User: The target is a MarR family transcriptional regulator from Eubacteriales, possibly one domain of it.

Target sequence: MLPEGYRELLDQFAEYLEKQEMLSRLTEADFLHGYSYAEIHCIGMIGEMENPTASKIAERMKMTRSAISKMTKRQIKAKLVEKYSLDTNKKEVYFRLTEAGWKLYREHENRHRLWEQRDTEFFQHHSAEELNRVLQFMKEFNQYLRVQIDKINSQQVTG

Starting antibody Fv, numbered sequentially along each chain: VH: EVQLVESGGGVVQPGGSLRLSCAASGFELGVYMMSWIRQAPGKGLEWVSGISRDSKYIYYRDSVKGRFTISRDNSRKTLYLQMNSLRAEDTAVYYCARTRPNQIYHPTLAYWGQGTTVTVSS VL: DIVMTQTPLSLPVTPGEPASISCRSNQDLDENNYIPYVEWYLQKPGQSPRLLIYKVSKRFSGVPDRFSGSGAGTDFTLRISRVEAEDVGVYYCMQSEHYPPTFGQGTKVDIK

Modelled complex:
């Protein structure tokens, strides 16, 4: 039996996740143009990075190389991304945006600004002390969750 | 390790011509948009011209349009500025600059050369 | 052409103190609700300019975190949270949203 405060907290996290998913879905058609969040986020990563490889993108997005390779293959077919190589390293494949890819990149940035503006309207009605307490709690919880993820991933080999 | 080295500056009479070169090293020139920027003695910075990675888009400020021609040779890793019909007001240090990655239209000037001096005097 | 007006044009500073530089455009740069291409550059004495901030607020690689940028519309600001002696030089804002890209007049930052 959980303490009443713990159950309420878990319920609020569940509701928060549901509300964020609903907001993402309701705004998706205006900005994503039929692409998944992961695909648009990949476009964002390529847009900011110097000479990105599938490995570097996978590391930044915390996804597998295989998932990134599948995404970039689709993006190349859609003419959003193209490959290039450097004369100094012909074995490596690098990615860059086309003009169409750059337009999605810019819309992705604008979506983040609009979401920040929406949430800032809420945050500005709270004290810095309140927000700092929430910030410290979330940092600690996210670190705890990261450790749990790492445990699961490492146990898949040893047990 | 990104380096840009300008050359070709000098002293020239009004109405004369000069060709500036910018040698690039430490990166593949054909991946990036490039620009020329100038700074008259004791004055501020002035953007002069820009060229897209594939030379599809070429831009000039109005005061040099028709007199200056920007070009690039990606295989030689060199950017050029052909300056014709030079005027006293073109006297400046000329810099080449490379953009950030994935700049298609908007030149954010991430890396700069050391500059080459052009003096137009009679 | 879009005019970028910097204030102040001369900024004497004391090491350890904060400093800020204002840049104002004569035209709204985020009219279409996109993050505008507004940059800040530093030209140290005898050197070429170097990029500090791009897209209003993004810090370029290798730039210390004491530098920050902010702004929207026509008004943009560069802040240095704690000035160091090595920060001496001329600071330029630039808009590259519209052609031709245009610089502000420069702000000379010098030690008192």
């Amino acid at each position: 039996m959980l303490p009443e405060g713990y159950r309420e907290l878990l319920d609020q996290f569940a509701e928060y996740l549901e509300k964020q998913e609903m907001l993402s879905r309701l705004t998706e058609a205006d900005f994503l143009h039929g692409y998944s969040y992961a695909e648009i986020h990949c476009i964002g990563m390529i847009g900011e990075m110097e000479n990105p490889t599938a490995s570097k993108i996978a590391e930044r997005m915390k996804m597998t190389r295989s998932a990134i390779s599948k995404m970039t293959k689709r993006q190349i077919k859609a003419k959003l991304v193209e490959k290039y190589s450097l004369d100094t390293n012909k074995k490596e494949v690098y990615f860059r945006l086309t003009e169409a890819g750059w337009k999605l990149y810019r819309e992705h940035e604008n979506r983040h600004r609009l979401w920040e503006q929406r949430d800032t309207e809420f945050f500005q009605h709270h004290s810095a002390e309140e927000l700092n307490r929430v910030l410290q709690f979330m940092k600690e919880f996210n670190q705890y969750l990261r450790v749990q993820i790492d445990k699961i991933n490492s146990q898949q080999v040893t047990g | 390790e990104v380096q840009l080295v300008e050359s070709g500056g000098g002293v020239v009479q009004p109405g004369g011509s000069l060709r500036l070169s910018c040698a690039a090293s430490g990166f593949e020139l054909g991946v990036y948009m490039m620009s020329w920027i100038r700074q008259a003695p004791g004055k501020g910075l002035e953007w002069v011209s820009g060229i897209s990675r594939d030379s599809k888009y070429i831009y000039y400020r109005d005061s040099v349009k028709g007199r200056f021609t920007i070009s690039r040779d990606n295989s030689r890793k060199t950017l050029y500025l052909q300056m014709n019909s030079l005027r006293a007001e073109d006297t400046a240090v000329y810099y080449c600059a490379r953009t950030r990655p994935n700049q298609i239209y908007h030149p954010t000037l991430a890396y700069w050369g050391q500059g080459t001096t052009v003096t137009v005097s009679s | 052409d879009i005019v970028m007006t910097q204030t102040p044009l001369s900024l004497p500073v004391t090491p350890g103190e904060p400093a800020s530089i204002s840049c104002r455009s004569n035209q709204d740069l985020d009219e279409n609700n996109y993050i505008p291409y507004v940059e800040w550059y530093l030209q140290k004495p005898g050197q070429s300019p170097r990029l500090l901030i791009y897209k209003v607020s993004k810090r370029f690689s290798g730039v210390p975190d004491r530098f920050s940028g902010s702004g929207a519309g026509t008004d943009f600001t560069l802040r240095i949270s704690r000035v160091e002696a090595e920060d001496v030089g001329v600071y330029y804002c630039m808009q590259s949203e519209h052609y031709p890209p245009t610089f502000g007049q420069g702000t000379k930052v010098d030690i008192k």

Reply: Every structure and outcome here comes from prediction, not laboratory measurement.

User: Heavy Lys56 forms a salt bridge with target Glu99. What does K56Y do?

Reply: The modelled interaction gets much weaker, and no reliable pose emerges. Lost charge or the ring's bulk could be responsible.

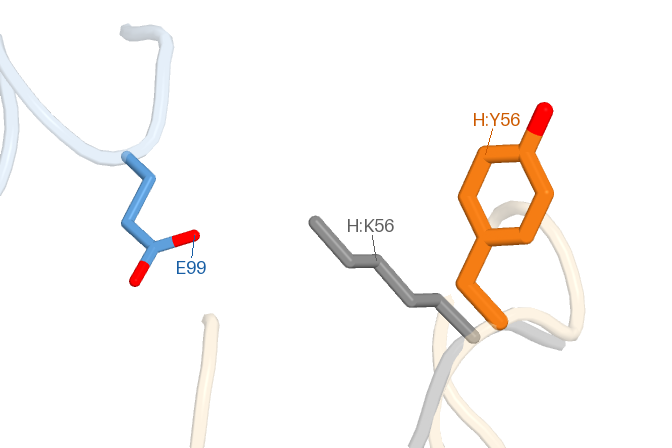
Heavy K56Y near target Glu99, with the old side chain gray, the new one orange and target residues blue. Throughout, dashed lines are the polar contacts of just the one model drawn; the text goes by what most predictions agree on, which may be fewer bonds.

User: What about light K58H? That lysine pairs with target Glu48 and Glu109.

Reply: It is computed to be unfavorable. Histidine only grazes Glu109, probably being too short and too weakly charged to replace either salt bridge.

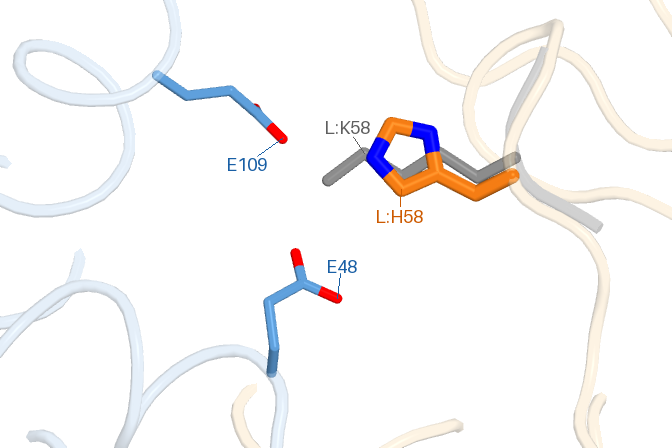
Light K58H beside target Glu48 and Glu109.

User: Heavy Tyr57 hydrogen-bonds to target Glu99 and rests against it. How does Y57K fare?

Reply: It is predicted to destabilize the complex. Lysine scarcely reaches Glu99, heavy Lys56 loses its salt bridge, and light Tyr37 stops packing against target Trp102. A nearby opposite charge apparently cannot replace a well-placed ring.

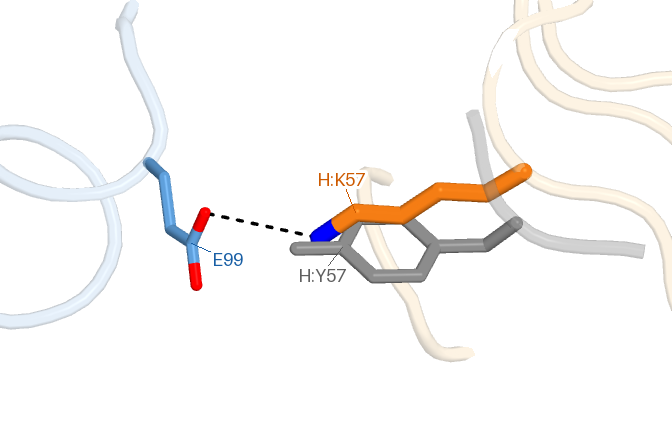
Heavy Y57K beside target Glu99.

User: And heavy V31I, where valine lies against target Tyr84?

Reply: The modelled interaction is essentially unchanged. Isoleucine meets the same ring, so its extra carbon seems to add little.

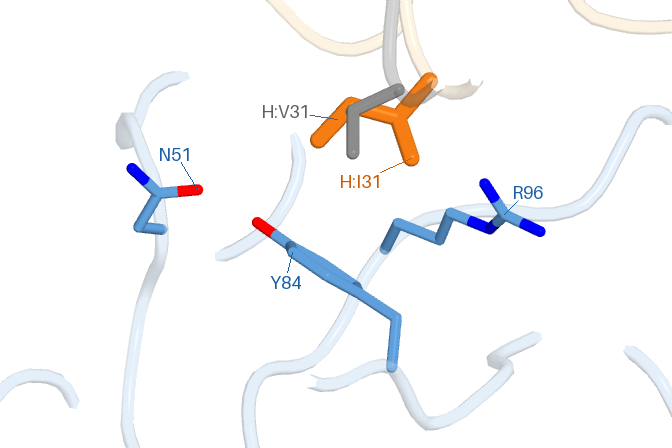
Heavy V31I with target Asn51, Tyr84 and Arg96.

User: Heavy Asn102 hydrogen-bonds to the target backbone at Ile46, Gly47 and Leu97. What happens with N102L?

Reply: The mutation is computed to be highly unfavorable, with no dependable placement of the antibody. Leucine is similar in size but its side chain cannot hydrogen-bond, likely leaving those backbone groups unsatisfied.

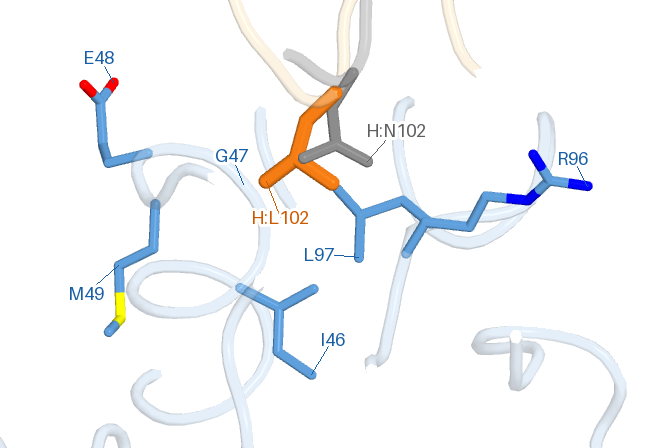
Heavy N102L laid onto the earlier design's pose, near target Ile46, Gly47 and Leu97.

User: Heavy Ile104 packs against target Glu99 and Trp102. What does I104R give?

Reply: A much weaker modelled interaction, without a trustworthy pose. Despite the neighboring acid, a long, charged side chain probably suits this spot poorly.

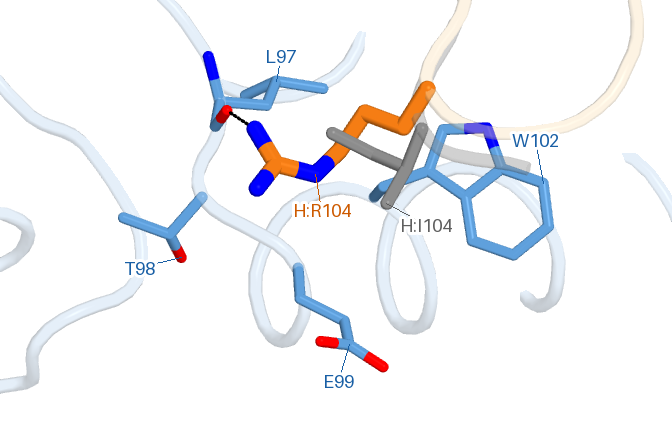
Heavy I104R with target Thr98, Glu99 and Trp102.

User: Light Lys55 makes salt bridges with target Glu48 and Glu109 and a hydrogen bond with target Tyr105. What about K55W?

Reply: It is predicted to stabilize the complex and becomes the running best. Tryptophan lies against target Trp102, Tyr105, Arg106 and Glu109, and covering this helix face plausibly outweighs the lost polar contacts. Heavy Glu28 also gains a hydrogen bond to target Thr88. Heavy Lys56 loses its salt bridge, so that bridge appears dispensable here.

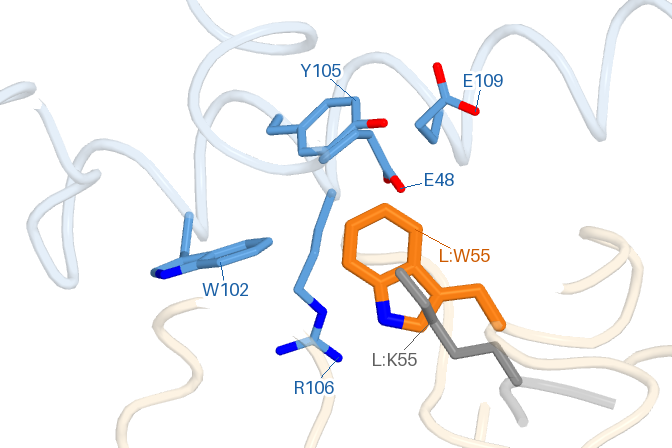
Light K55W with target Glu48, Trp102, Tyr105, Arg106 and Glu109.

User: With K55W in place, light Tyr34 sits against target Lys103, Arg106 and Glu107. Does Y34F change anything?

Reply: It is computed to be roughly neutral and is not kept. Phenylalanine touches the same residues, suggesting the hydroxyl contributes little.

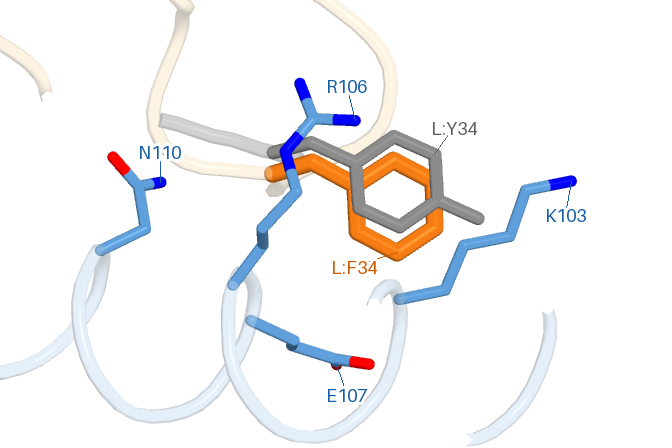
Light Y34F with target Lys103, Arg106 and Glu107.

User: Light Tyr37 leans on target Arg106. How does Y37R compare?

Reply: The modelled interaction gets weaker. Arginine still packs there but brings two positive charges together, a likely penalty.

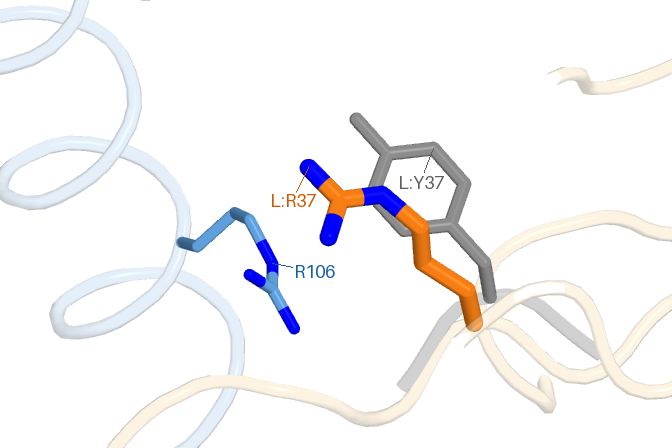
Light Y37R beside target Arg106.

User: Light Ile35 hydrogen-bonds through its backbone to target Arg106, and packs against that residue and target Glu109, Asn110 and Arg113. What about I35V?

Reply: This variant is computed to be unfavorable. Valine keeps only the Arg113 packing, and the backbone now bonds to Asn110 instead. The shorter side chain probably underfills the site.

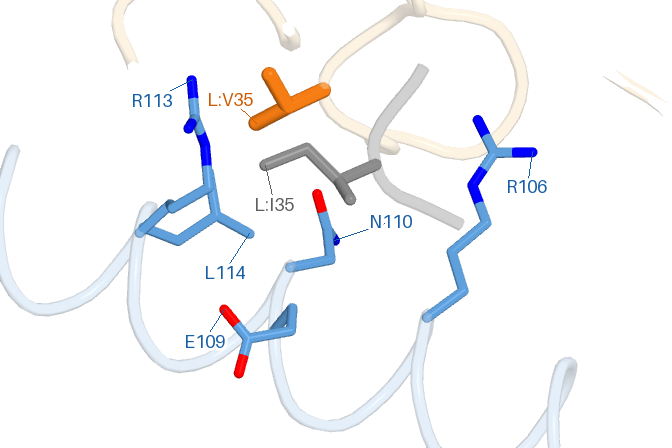
Light I35V with target Arg106, Glu109, Asn110 and Arg113.

User: In the starting design, heavy Pro101 rests on target Met49 and Glu50. What does P101V do to the running best?

Reply: The modelled interaction gets stronger, so this mutation joins K55W. Valine packs against target Glu48 and Trp102, while heavy Tyr32 and Arg98 lose their polar contacts with Glu50. Removing proline may let the loop settle toward Trp102.

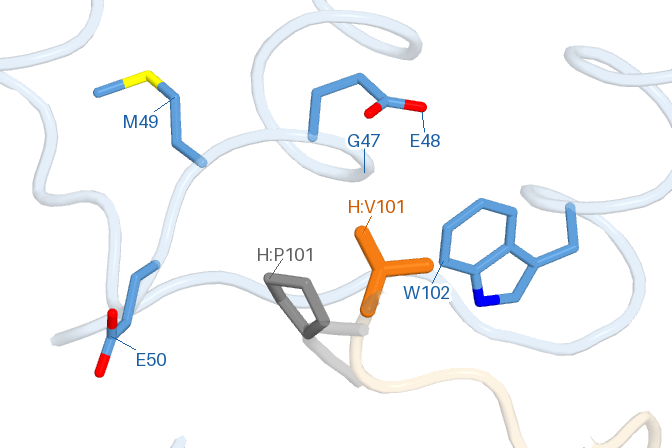
Heavy P101V with target Glu48, Met49, Glu50 and Trp102.

User: Light Tyr54, in the framework, now only brushes target Glu48. And Y54W?

Reply: It is predicted to destabilize the complex severely, leaving the pose uncertain. So faint a contact doesn't explain that, though the larger ring might crowd neighboring loops.

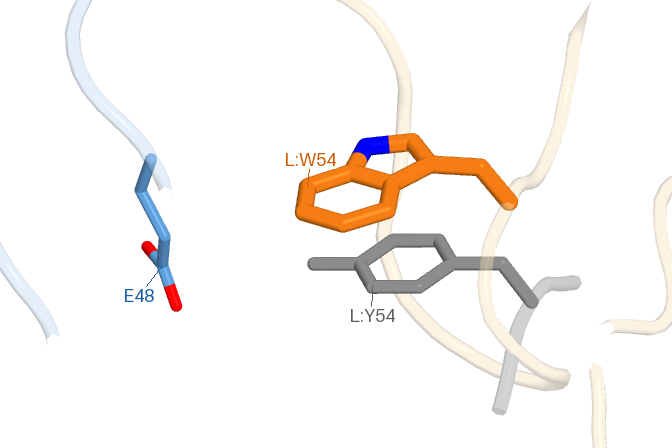
Light Y54W near target Glu48.

User: Heavy Tyr32 now has just a glancing contact with target Glu50. What comes of Y32F?

Reply: The modelled interaction holds about steady, and tyrosine stays. Phenylalanine packs against Glu50, and with the hydrogen bond already gone, the hydroxyl was presumably expendable.

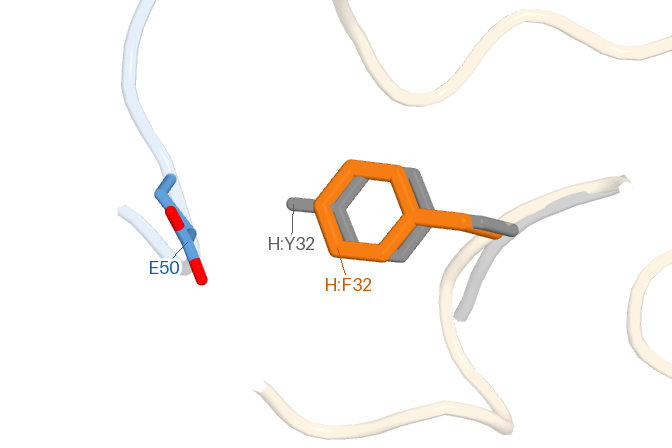
Heavy Y32F beside target Glu50.

User: Back at light Tyr37, which packs against target Arg106, how does Y37W fare?

Reply: It is computed to be unfavorable. Tryptophan keeps that packing, so the contacts offer no clear reason. With arginine also worse, tyrosine's particular shape may matter as well as charge.

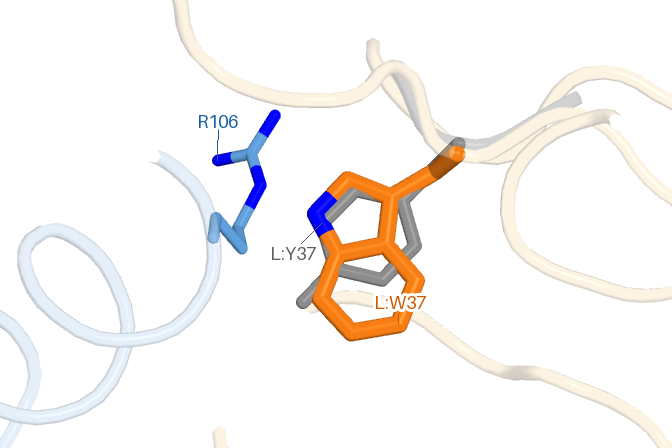
Light Y37W beside target Arg106.

User: Heavy Phe27 hardly reaches target Glu50. What about F27S?

Reply: The computed effect is negligible, and the running best stands. Serine is equally marginal there, so this position seems to contribute little directly.

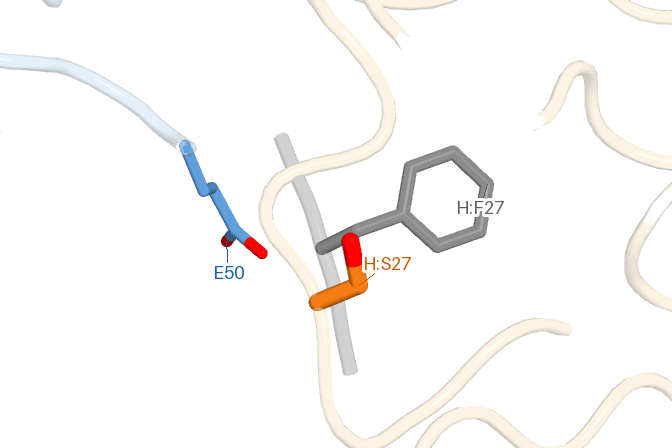
Heavy F27S near target Glu50.

User: What does light I35H do, given isoleucine's packing from target Arg106 to Arg113 and its backbone bonds to Arg106?

Reply: The modelled interaction gets far weaker. Histidine keeps the backbone bonds and most of the packing, losing it only at Arg106, which hardly explains so large a drop. Valine lost that packing too, so isoleucine's hydrophobic shape probably fits unusually well.

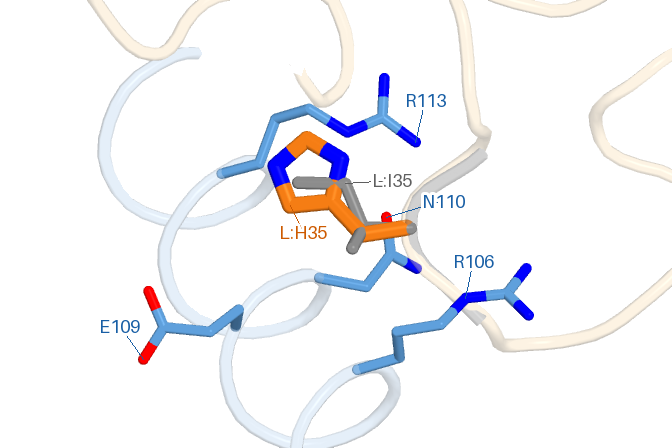
Light I35H with target Arg106, Glu109, Asn110 and Arg113.

User: Which design is best overall?

Reply: The one carrying light K55W + heavy P101V. Its modelled interaction is far stronger than the starting design's, and its interface is confidently predicted.

Final sequence: VH: EVQLVESGGGVVQPGGSLRLSCAASGFELGVYMMSWIRQAPGKGLEWVSGISRDSKYIYYRDSVKGRFTISRDNSRKTLYLQMNSLRAEDTAVYYCARTRVNQIYHPTLAYWGQGTTVTVSS VL: DIVMTQTPLSLPVTPGEPASISCRSNQDLDENNYIPYVEWYLQKPGQSPRLLIYWVSKRFSGVPDRFSGSGAGTDFTLRISRVEAEDVGVYYCMQSEHYPPTFGQGTKVDIK

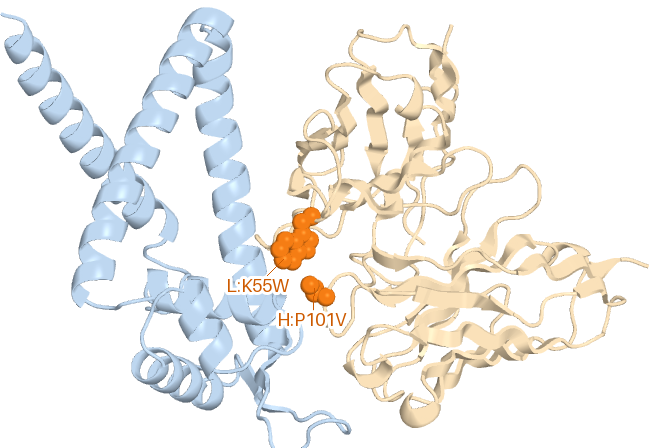
The final complex, with the target pale blue, the binder pale orange and the side chains that differ from the start as orange spheres.

User: What does this target want from a binder?

Reply: The predictions favor close packing along the target helix from Trp102 to Arg113: tryptophan at light 55, valine at heavy 101, isoleucine at light 35 and tyrosine at light 37. An aromatic ring at light 34 works with or without its hydroxyl.

Around this patch, they favor lysine at light 58 for target Glu109, and isoleucine at heavy 104 near target Glu99. Heavy Lys56, Tyr57 and Asn102 were also preferred, though tested only in the starting design. Further salt bridges, untested by mutation, link heavy Arg53 and Arg100 to target Glu82 and Glu48, and light Asp30 and Glu97 to target Arg113 and Arg106.

Heavy 27, 31 and 32 tolerate the substitutions tried, without gain. The predictions argue against placing a positive charge at light 37 beside target Arg106, adding one at heavy 57 or 104 just because an acid is near, and enlarging the rings at light 37 or 54.